How do you hold on to a protein surface where hydrophobic side chains sit among charged ones? That is the problem posed by our target, an acyl-CoA thioesterase from an unclassified Ruegeria. One of its helices presents proline, leucine, isoleucine and tryptophan alongside arginine and acidic residues, with loops and another helix nearby.

Here is the target: MNEQKFRISKHYEPIKATDLRGYGVPEPWNFGVGFRATFGDLDAQNHVSNVKCLRWIEAFRMAYLRAYGWPEYATPGANLMVIRRFQIDYLKPVHLDDDVIVTGRTVQVGRSSCTMEYAIWGNGQIATASAVLVFLDQHGTKSDLPGTLRPLMIEWDGAQPR

And here is our starting binder, a nanobody: QVQLQESGGGLVQTGGSLRLSCKASGRWSSIVVLAWSRQAPGKQREFVASIVAKSGKTYYSGSVKGRFTVSRDNAKETVYLQMNDLKPEDSAVYYCAAFVALDGGDDRQVKTYWGRGTQVTVSS

The predicted pose of the binder on its target:
């Protein structure tokens, strides 16, 4: 029997929760961004490079931070976000012309930091990841989370305050 | 489509108090978070306080916690910032912000609207 190839209709823009359910992405993942693997993403073994998963998560995170009320993220003069720690488990390979969805949510939020979890979806889970984000002013000093990130991470993602 | 108008700024002595107001015009029921930020000359705009419209839950920066109180009046469509025990480092232009949910909140996205700001000056 042939399995139907995983396909999405929109790439590089936010995917709302109801559409995620239609792609087989379960709760608690309610915010995602889709991507397509291209020829330039392949490694020497003709699979999508493991490094590309990190790039997809990075692109997802930009969309997430802006959508959750920090539209200035990555613009001149904005406060900074840096990754203190990143962990990823690779579960399935990705091939040329595959579509994937990156989903993410904040699970814990502190004064100047938060912990995010991510999943990459195709025909099932491709990868899972977590990261600790730290927020800094332009002088490199820890700052409060910018914009409305903290209340929306709590309200929309159920992030646990520390 | 949301217009924000701040008022209540002025000159006050160290240790004094001021109350800022921000009147919102349009789409009050779609606002999910109301916030105050401030910007001193030569510095970046920084978060001061916020209030979640539905729950009334409040959040404060470490520099103002215990001294400032954010609140709102739904009937007047107004958010307030009560500033007590003011210090010279609190001198700044204070901005009101409204975070309005897109597509009724289903998209998990907000659009931000800013007021024009009101000057607060705390003298030594």

Numbering runs sequentially along each chain, not by an antibody scheme. Every structure and outcome here is a computed view of the interface, with no experiment behind it.

At the outset, binder V33 in CDR1 and Y59 in CDR2 rest on the helix around target P151. In CDR3, R108 pairs with target D157, while V110 lies against target L152 and W156 and makes a backbone-to-backbone hydrogen bond with target A67. Framework Q44 hydrogen-bonds to the target's loops. We compare each candidate with the parent sequence, meaning the best design so far.

We begin with F99Y/R108A, both in CDR3. F99 lies against target G69 and T148. R108, besides its salt bridge, touches target N30, F31 and W156 and hydrogen-bonds to the W156 backbone. With these mutations, the binder is predicted to hold the target far less firmly. No reliable pose emerges. Alanine cannot replace arginine's reach or charge, which is the likely trouble, though the tyrosine may contribute.

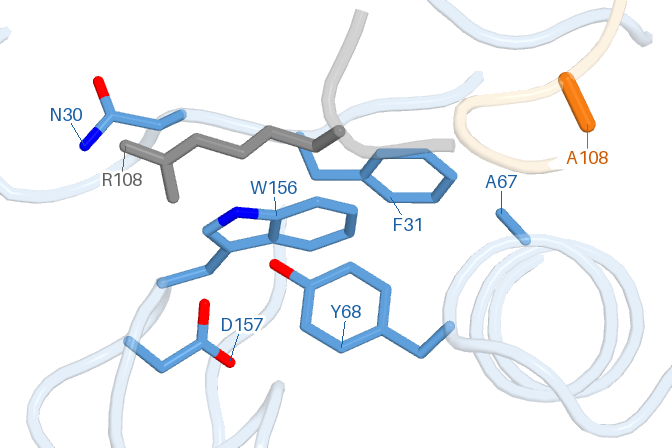
R108A, overlaid on the parent's pose near target N30, F31, W156 and D157, with the old side chain gray, the new one orange and target residues blue. Each close-up shows one of several predicted models, with close polar atoms joined by dashes; the text follows the consensus of the predictions, so the two can differ.

Next is S50D/Y59F, in CDR2. S50 grazes target P151, and Y59 lies across target R150, P151 and I154. Modelled in complex, this candidate seems a weaker binder. F59 keeps those neighbours and D50 now meets P151, but binder G62 loses its backbone hydrogen bond to target D144. A carboxylate against proline may be costly to desolvate, or the tyrosine hydroxyl may matter.

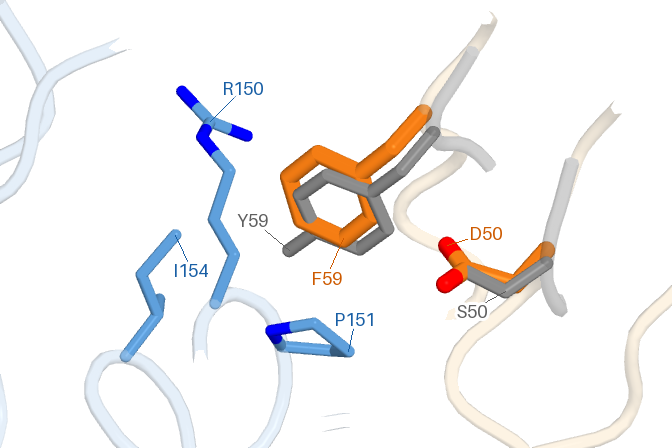
S50D/Y59F beside target R150, P151 and I154.

Now take F99L/L102V, in CDR3. F99 touches target G69 and T148, while L102 has no lasting contact. The computed verdict is an impaired binder. L99 keeps only T148, V102 stays out of contact, and binder Q44 gains packing against target G77. This pair alone cannot tell us which mutation is responsible.

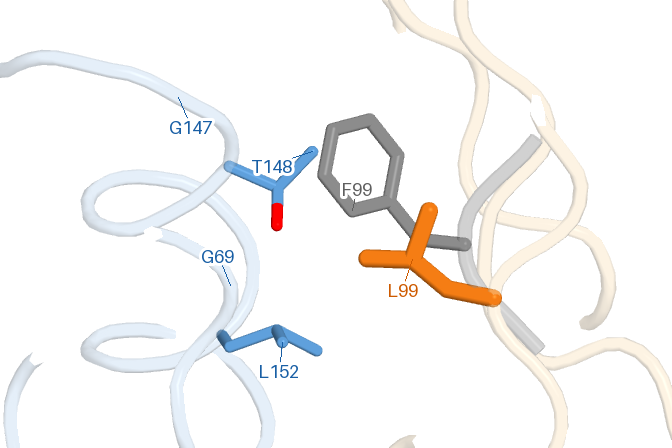
F99L among target G69, G147, T148 and L152.

What about F99L alone, replacing that same ring against target G69 and T148? With it, the binder is expected to grip less firmly. Leucine again keeps only T148, while binder Q44 and D107 gain contacts with target G77 and K16, respectively. So F99L is unfavorable by itself, though this mixture of gains and losses does not say why.

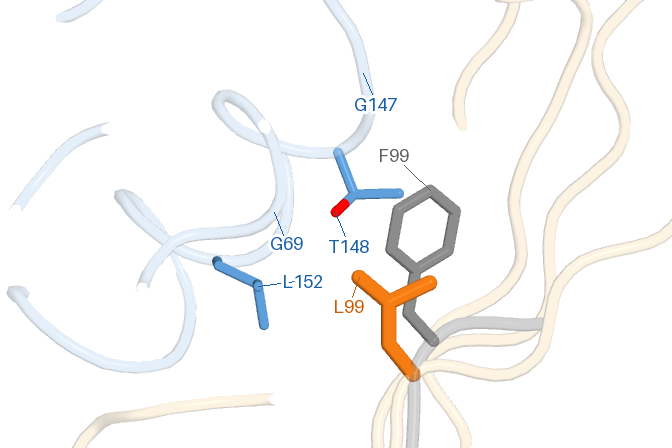
The single mutation F99L, with target G69, G147, T148 and L152.

In S55T/T112I, we change a CDR2 serine with no regular partner and a CDR3 threonine that brushes target P71. The modelled complex suggests weaker binding. Yet I112 settles against P71, T55 grazes target E155, and binder K57 forms a salt bridge with that glutamate. Binder D106 also hydrogen-bonds to target T18, and binder D107 meets target K16. These added contacts leave the decline unexplained.

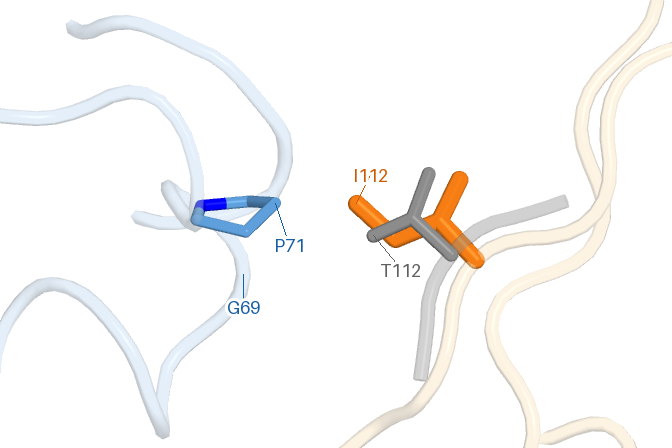
T112I next to target G69 and P71.

T58A/D103G changes residues in CDR2 and CDR3, neither in sustained contact with the target. The prediction is an improved binder, and this becomes the parent sequence. The new residues make no sustained contact either, so the effect may be indirect, perhaps through loop shape or the removal of a negative charge.

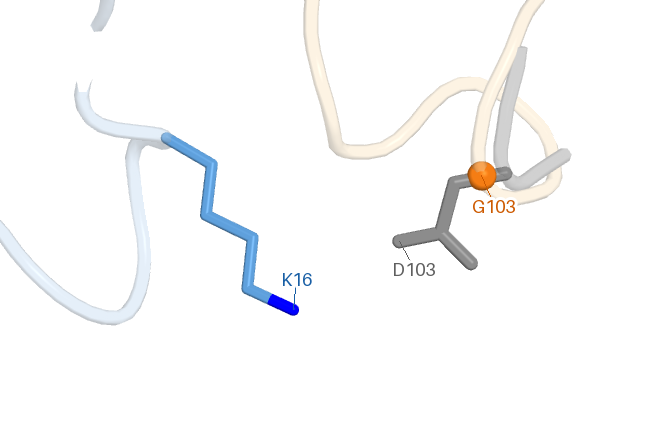
D103G, shown with target K16.

On that background comes A53I/F99G. A53, in CDR2, has no stable contact, and F99 still rests on target G69 and T148. With both mutations, the binder is predicted to hold on more firmly, and we carry both forward. Neither new residue steadily touches the target, so the ring's contacts are dispensable here. Glycine might let CDR3 settle in a way leucine does not, or I53 might supply the benefit.

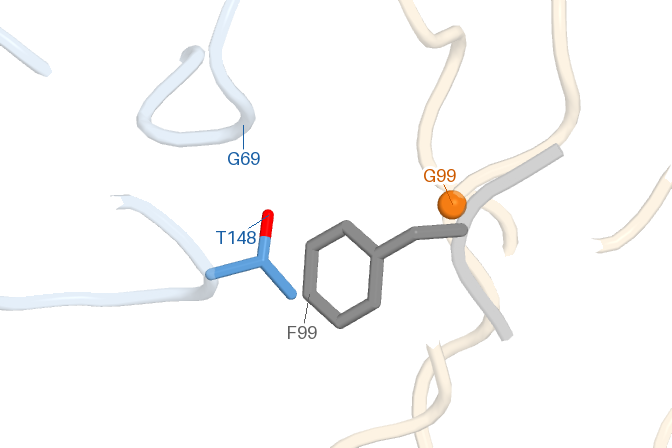
F99G alongside target G69 and T148.

Consider V52Y/Q109I. V52 in CDR2 leans on target E155, and Q109 in CDR3 on target P14 and A67. As modelled, this candidate looks a much weaker binder. It cannot be placed on the target with confidence. A bulky ring or a branched side chain could disturb the fit, but we have no contacts to check.

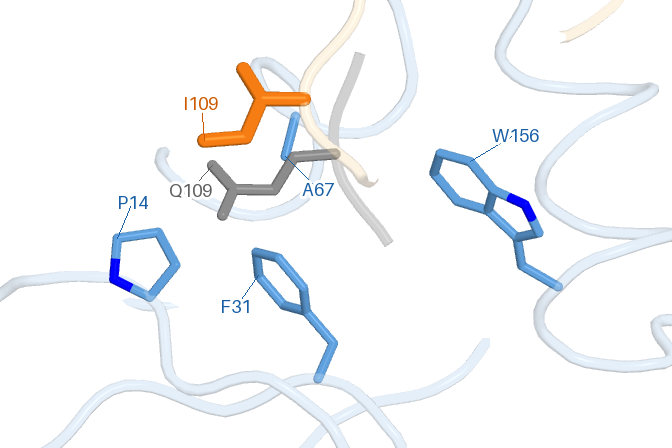
Q109I amid target P14, F31, A67 and W156.

S50Y/Y59F returns to the serine grazing target P151 and the tyrosine spanning target R150, P151 and I154. The verdict, by prediction, is impaired binding. Y50 lies on P151, while F59 retains only I154. Binder Q44 trades target Q138 for a hydrogen bond to D137, binder V32 meets target L152, and the binder's F47 backbone hydrogen-bonds to target D144. The new ring may be nudging the binder out of position, though Y59F could share the blame.

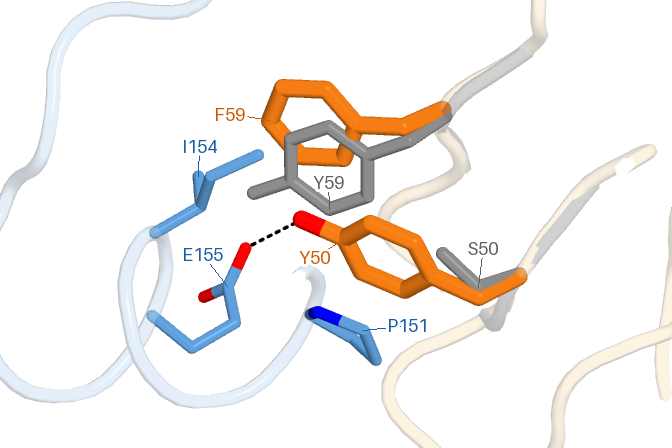
S50Y/Y59F near target P151, I154 and E155, with the parent overlaid on the candidate's pose.

V33I adds one carbon to the CDR1 valine nestled against target T148, P151 and L152. With it, the binder's predicted hold is far looser. I33 loses T148, and binder Y59 leaves target R150 while gaining a hydrogen bond to target E155. I infer a snug site with little room to spare.

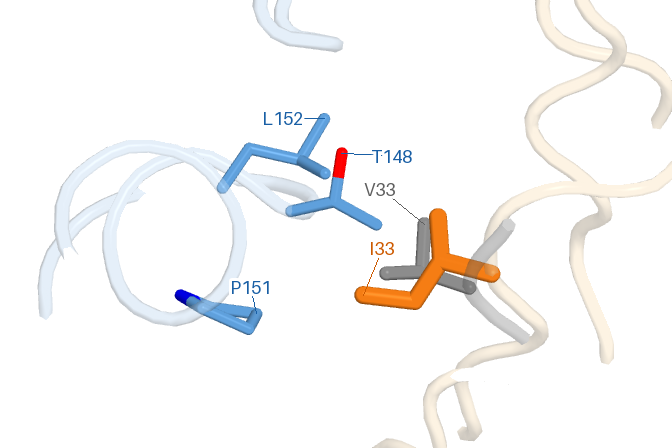
V33I with target T148, P151 and L152.

K111Y replaces a CDR3 lysine that has no persistent target contact. In the modelled complex, binding appears much weaker. The tyrosine has no such contact either, so the interface offers no explanation; lysine may matter through its charge or the loop's conformation.

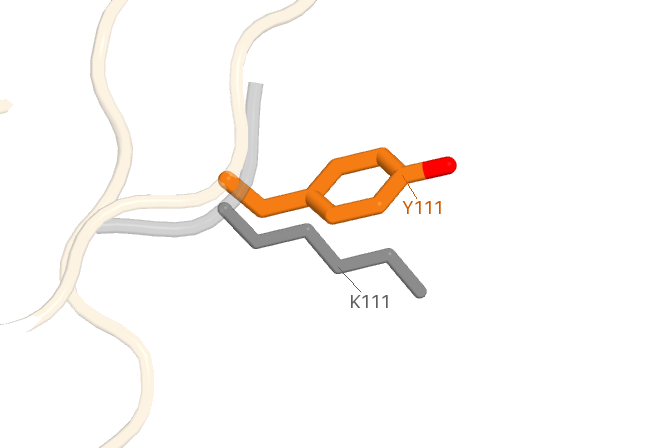
K111Y, with no target residue near enough to draw.

Then we have V52Q/Y59M, changing the valine on target E155 and the tyrosine on target R150, P151 and I154. The computed verdict is a severely impaired binder. Q52 still touches E155, and M59 keeps P151 and I154 but loses R150. Flexible side chains may cover this helix less well than compact valine and a flat ring.

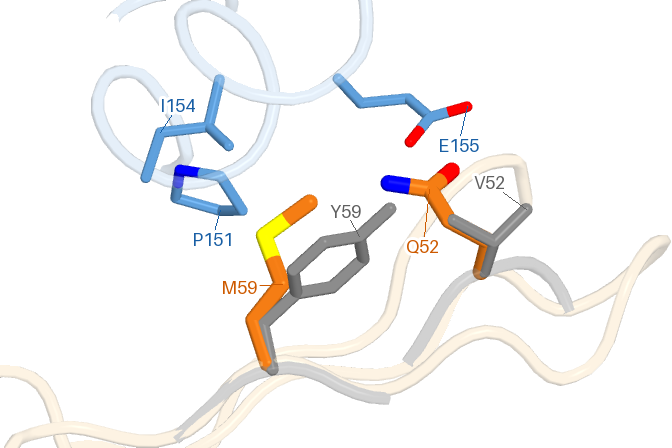
V52Q/Y59M by target P151, I154 and E155, with the parent superimposed on the candidate's pose.

D106P alters a CDR3 aspartate that only skims target K16 and A17. With proline there, the binder is expected to hold much less firmly. P106 has no lasting contact, although binder D107 gains a hydrogen bond to the backbone of target A17. Proline may constrain the loop awkwardly, and it removes a negative charge near the target's lysine.

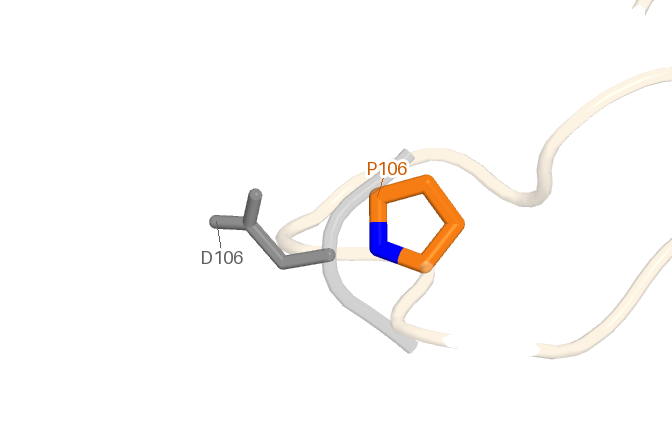
D106P, with the parent overlaid on the candidate's pose and no target residue near enough to draw.

V52K/S55D puts charges into CDR2, where V52 touches target E155 and S55 has no steady partner. Modelled with the target, it seems a far weaker binder. K52 does form a salt bridge with E155, while D55 stays unengaged. But binder Y59 loses target R150 and P151, binder Q44 shifts from target Q138 to D137 and S143, and binder V32 meets target L152. The ion pair apparently fails to compensate for that rearrangement.

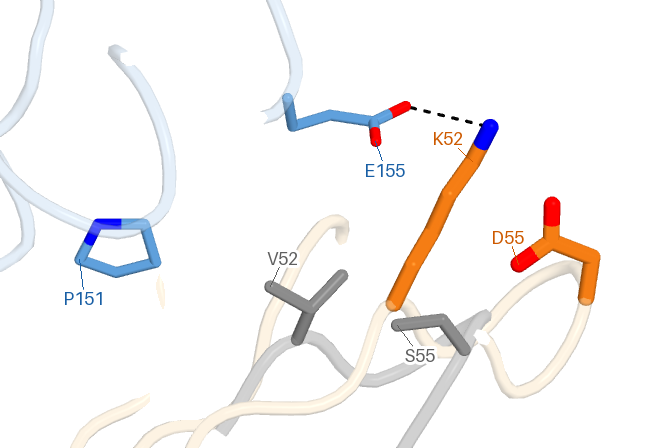
V52K/S55D near target P151 and E155.

Now T112I by itself, in a parent whose threonine already rests against target P71. The predicted verdict is an improved binder, and we keep it. Isoleucine retains P71 and reaches target G69, plausibly because a larger nonpolar side chain suits this glycine and proline patch. Its earlier showing could reflect either S55T or the different parent.

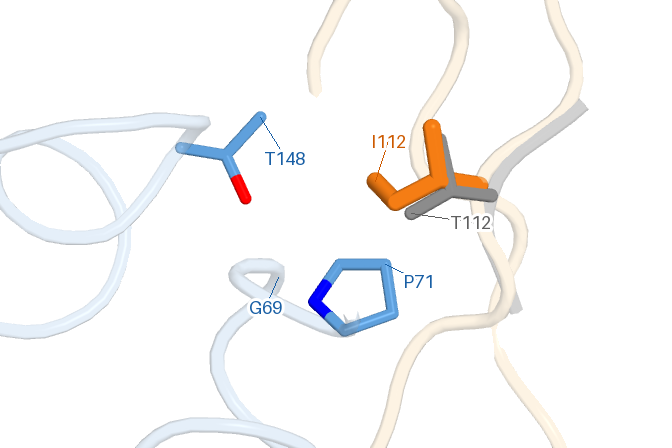
The single mutation T112I, with target G69 and P71.

That makes A53I/T58A/F99G/D103G/T112I our best design overall, with a confidently modelled interface and much better predicted binding than the start.

Its sequence is: QVQLQESGGGLVQTGGSLRLSCKASGRWSSIVVLAWSRQAPGKQREFVASIVIKSGKAYYSGSVKGRFTVSRDNAKETVYLQMNDLKPEDSAVYYCAAGVALGGGDDRQVKIYWGRGTQVTVSS

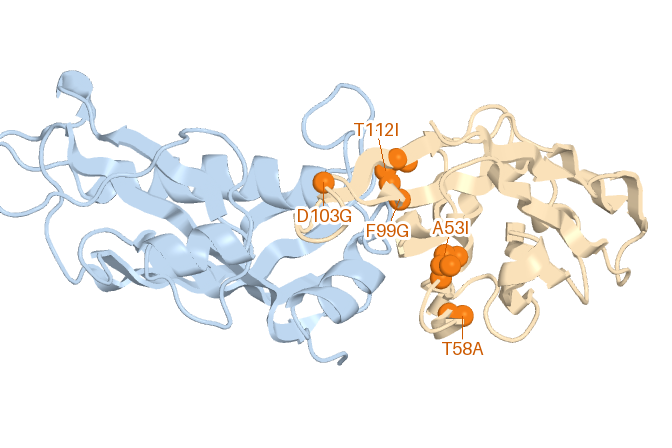
The whole final complex, with the target pale blue, the binder pale orange and the side chains that differ from the start as orange spheres.

So what does this target want from a binder? The predictions favor compact nonpolar side chains against its hydrophobic helix, where binder V32, V33 and V110 surround target L152, and a tyrosine at binder position 59 to span target R150, P151 and I154. They favor keeping binder R108, which reaches target W156 and pairs with D157, and placing isoleucine at binder position 112 against target G69 and P71. Elsewhere, framework Q44 hydrogen-bonds to target G77 and N79, framework F47 meets target D144, and binder D107 and Q109 touch target K16 and P14. The binder pairs T58A/D103G and A53I/F99G are favored too, although none of those new residues keeps a lasting contact.

The predictions argue against isoleucine at binder position 33, leucine at 99, proline at 106 and tyrosine at 111, each tried alone. Less certainly, since these mutations come in pairs, they discourage larger side chains at binder positions 50 and 52 and the replacement of binder Y59, R108 or Q109. On this surface, they seem to favor preserving the close fit along the helix over adding a contact, even a salt bridge.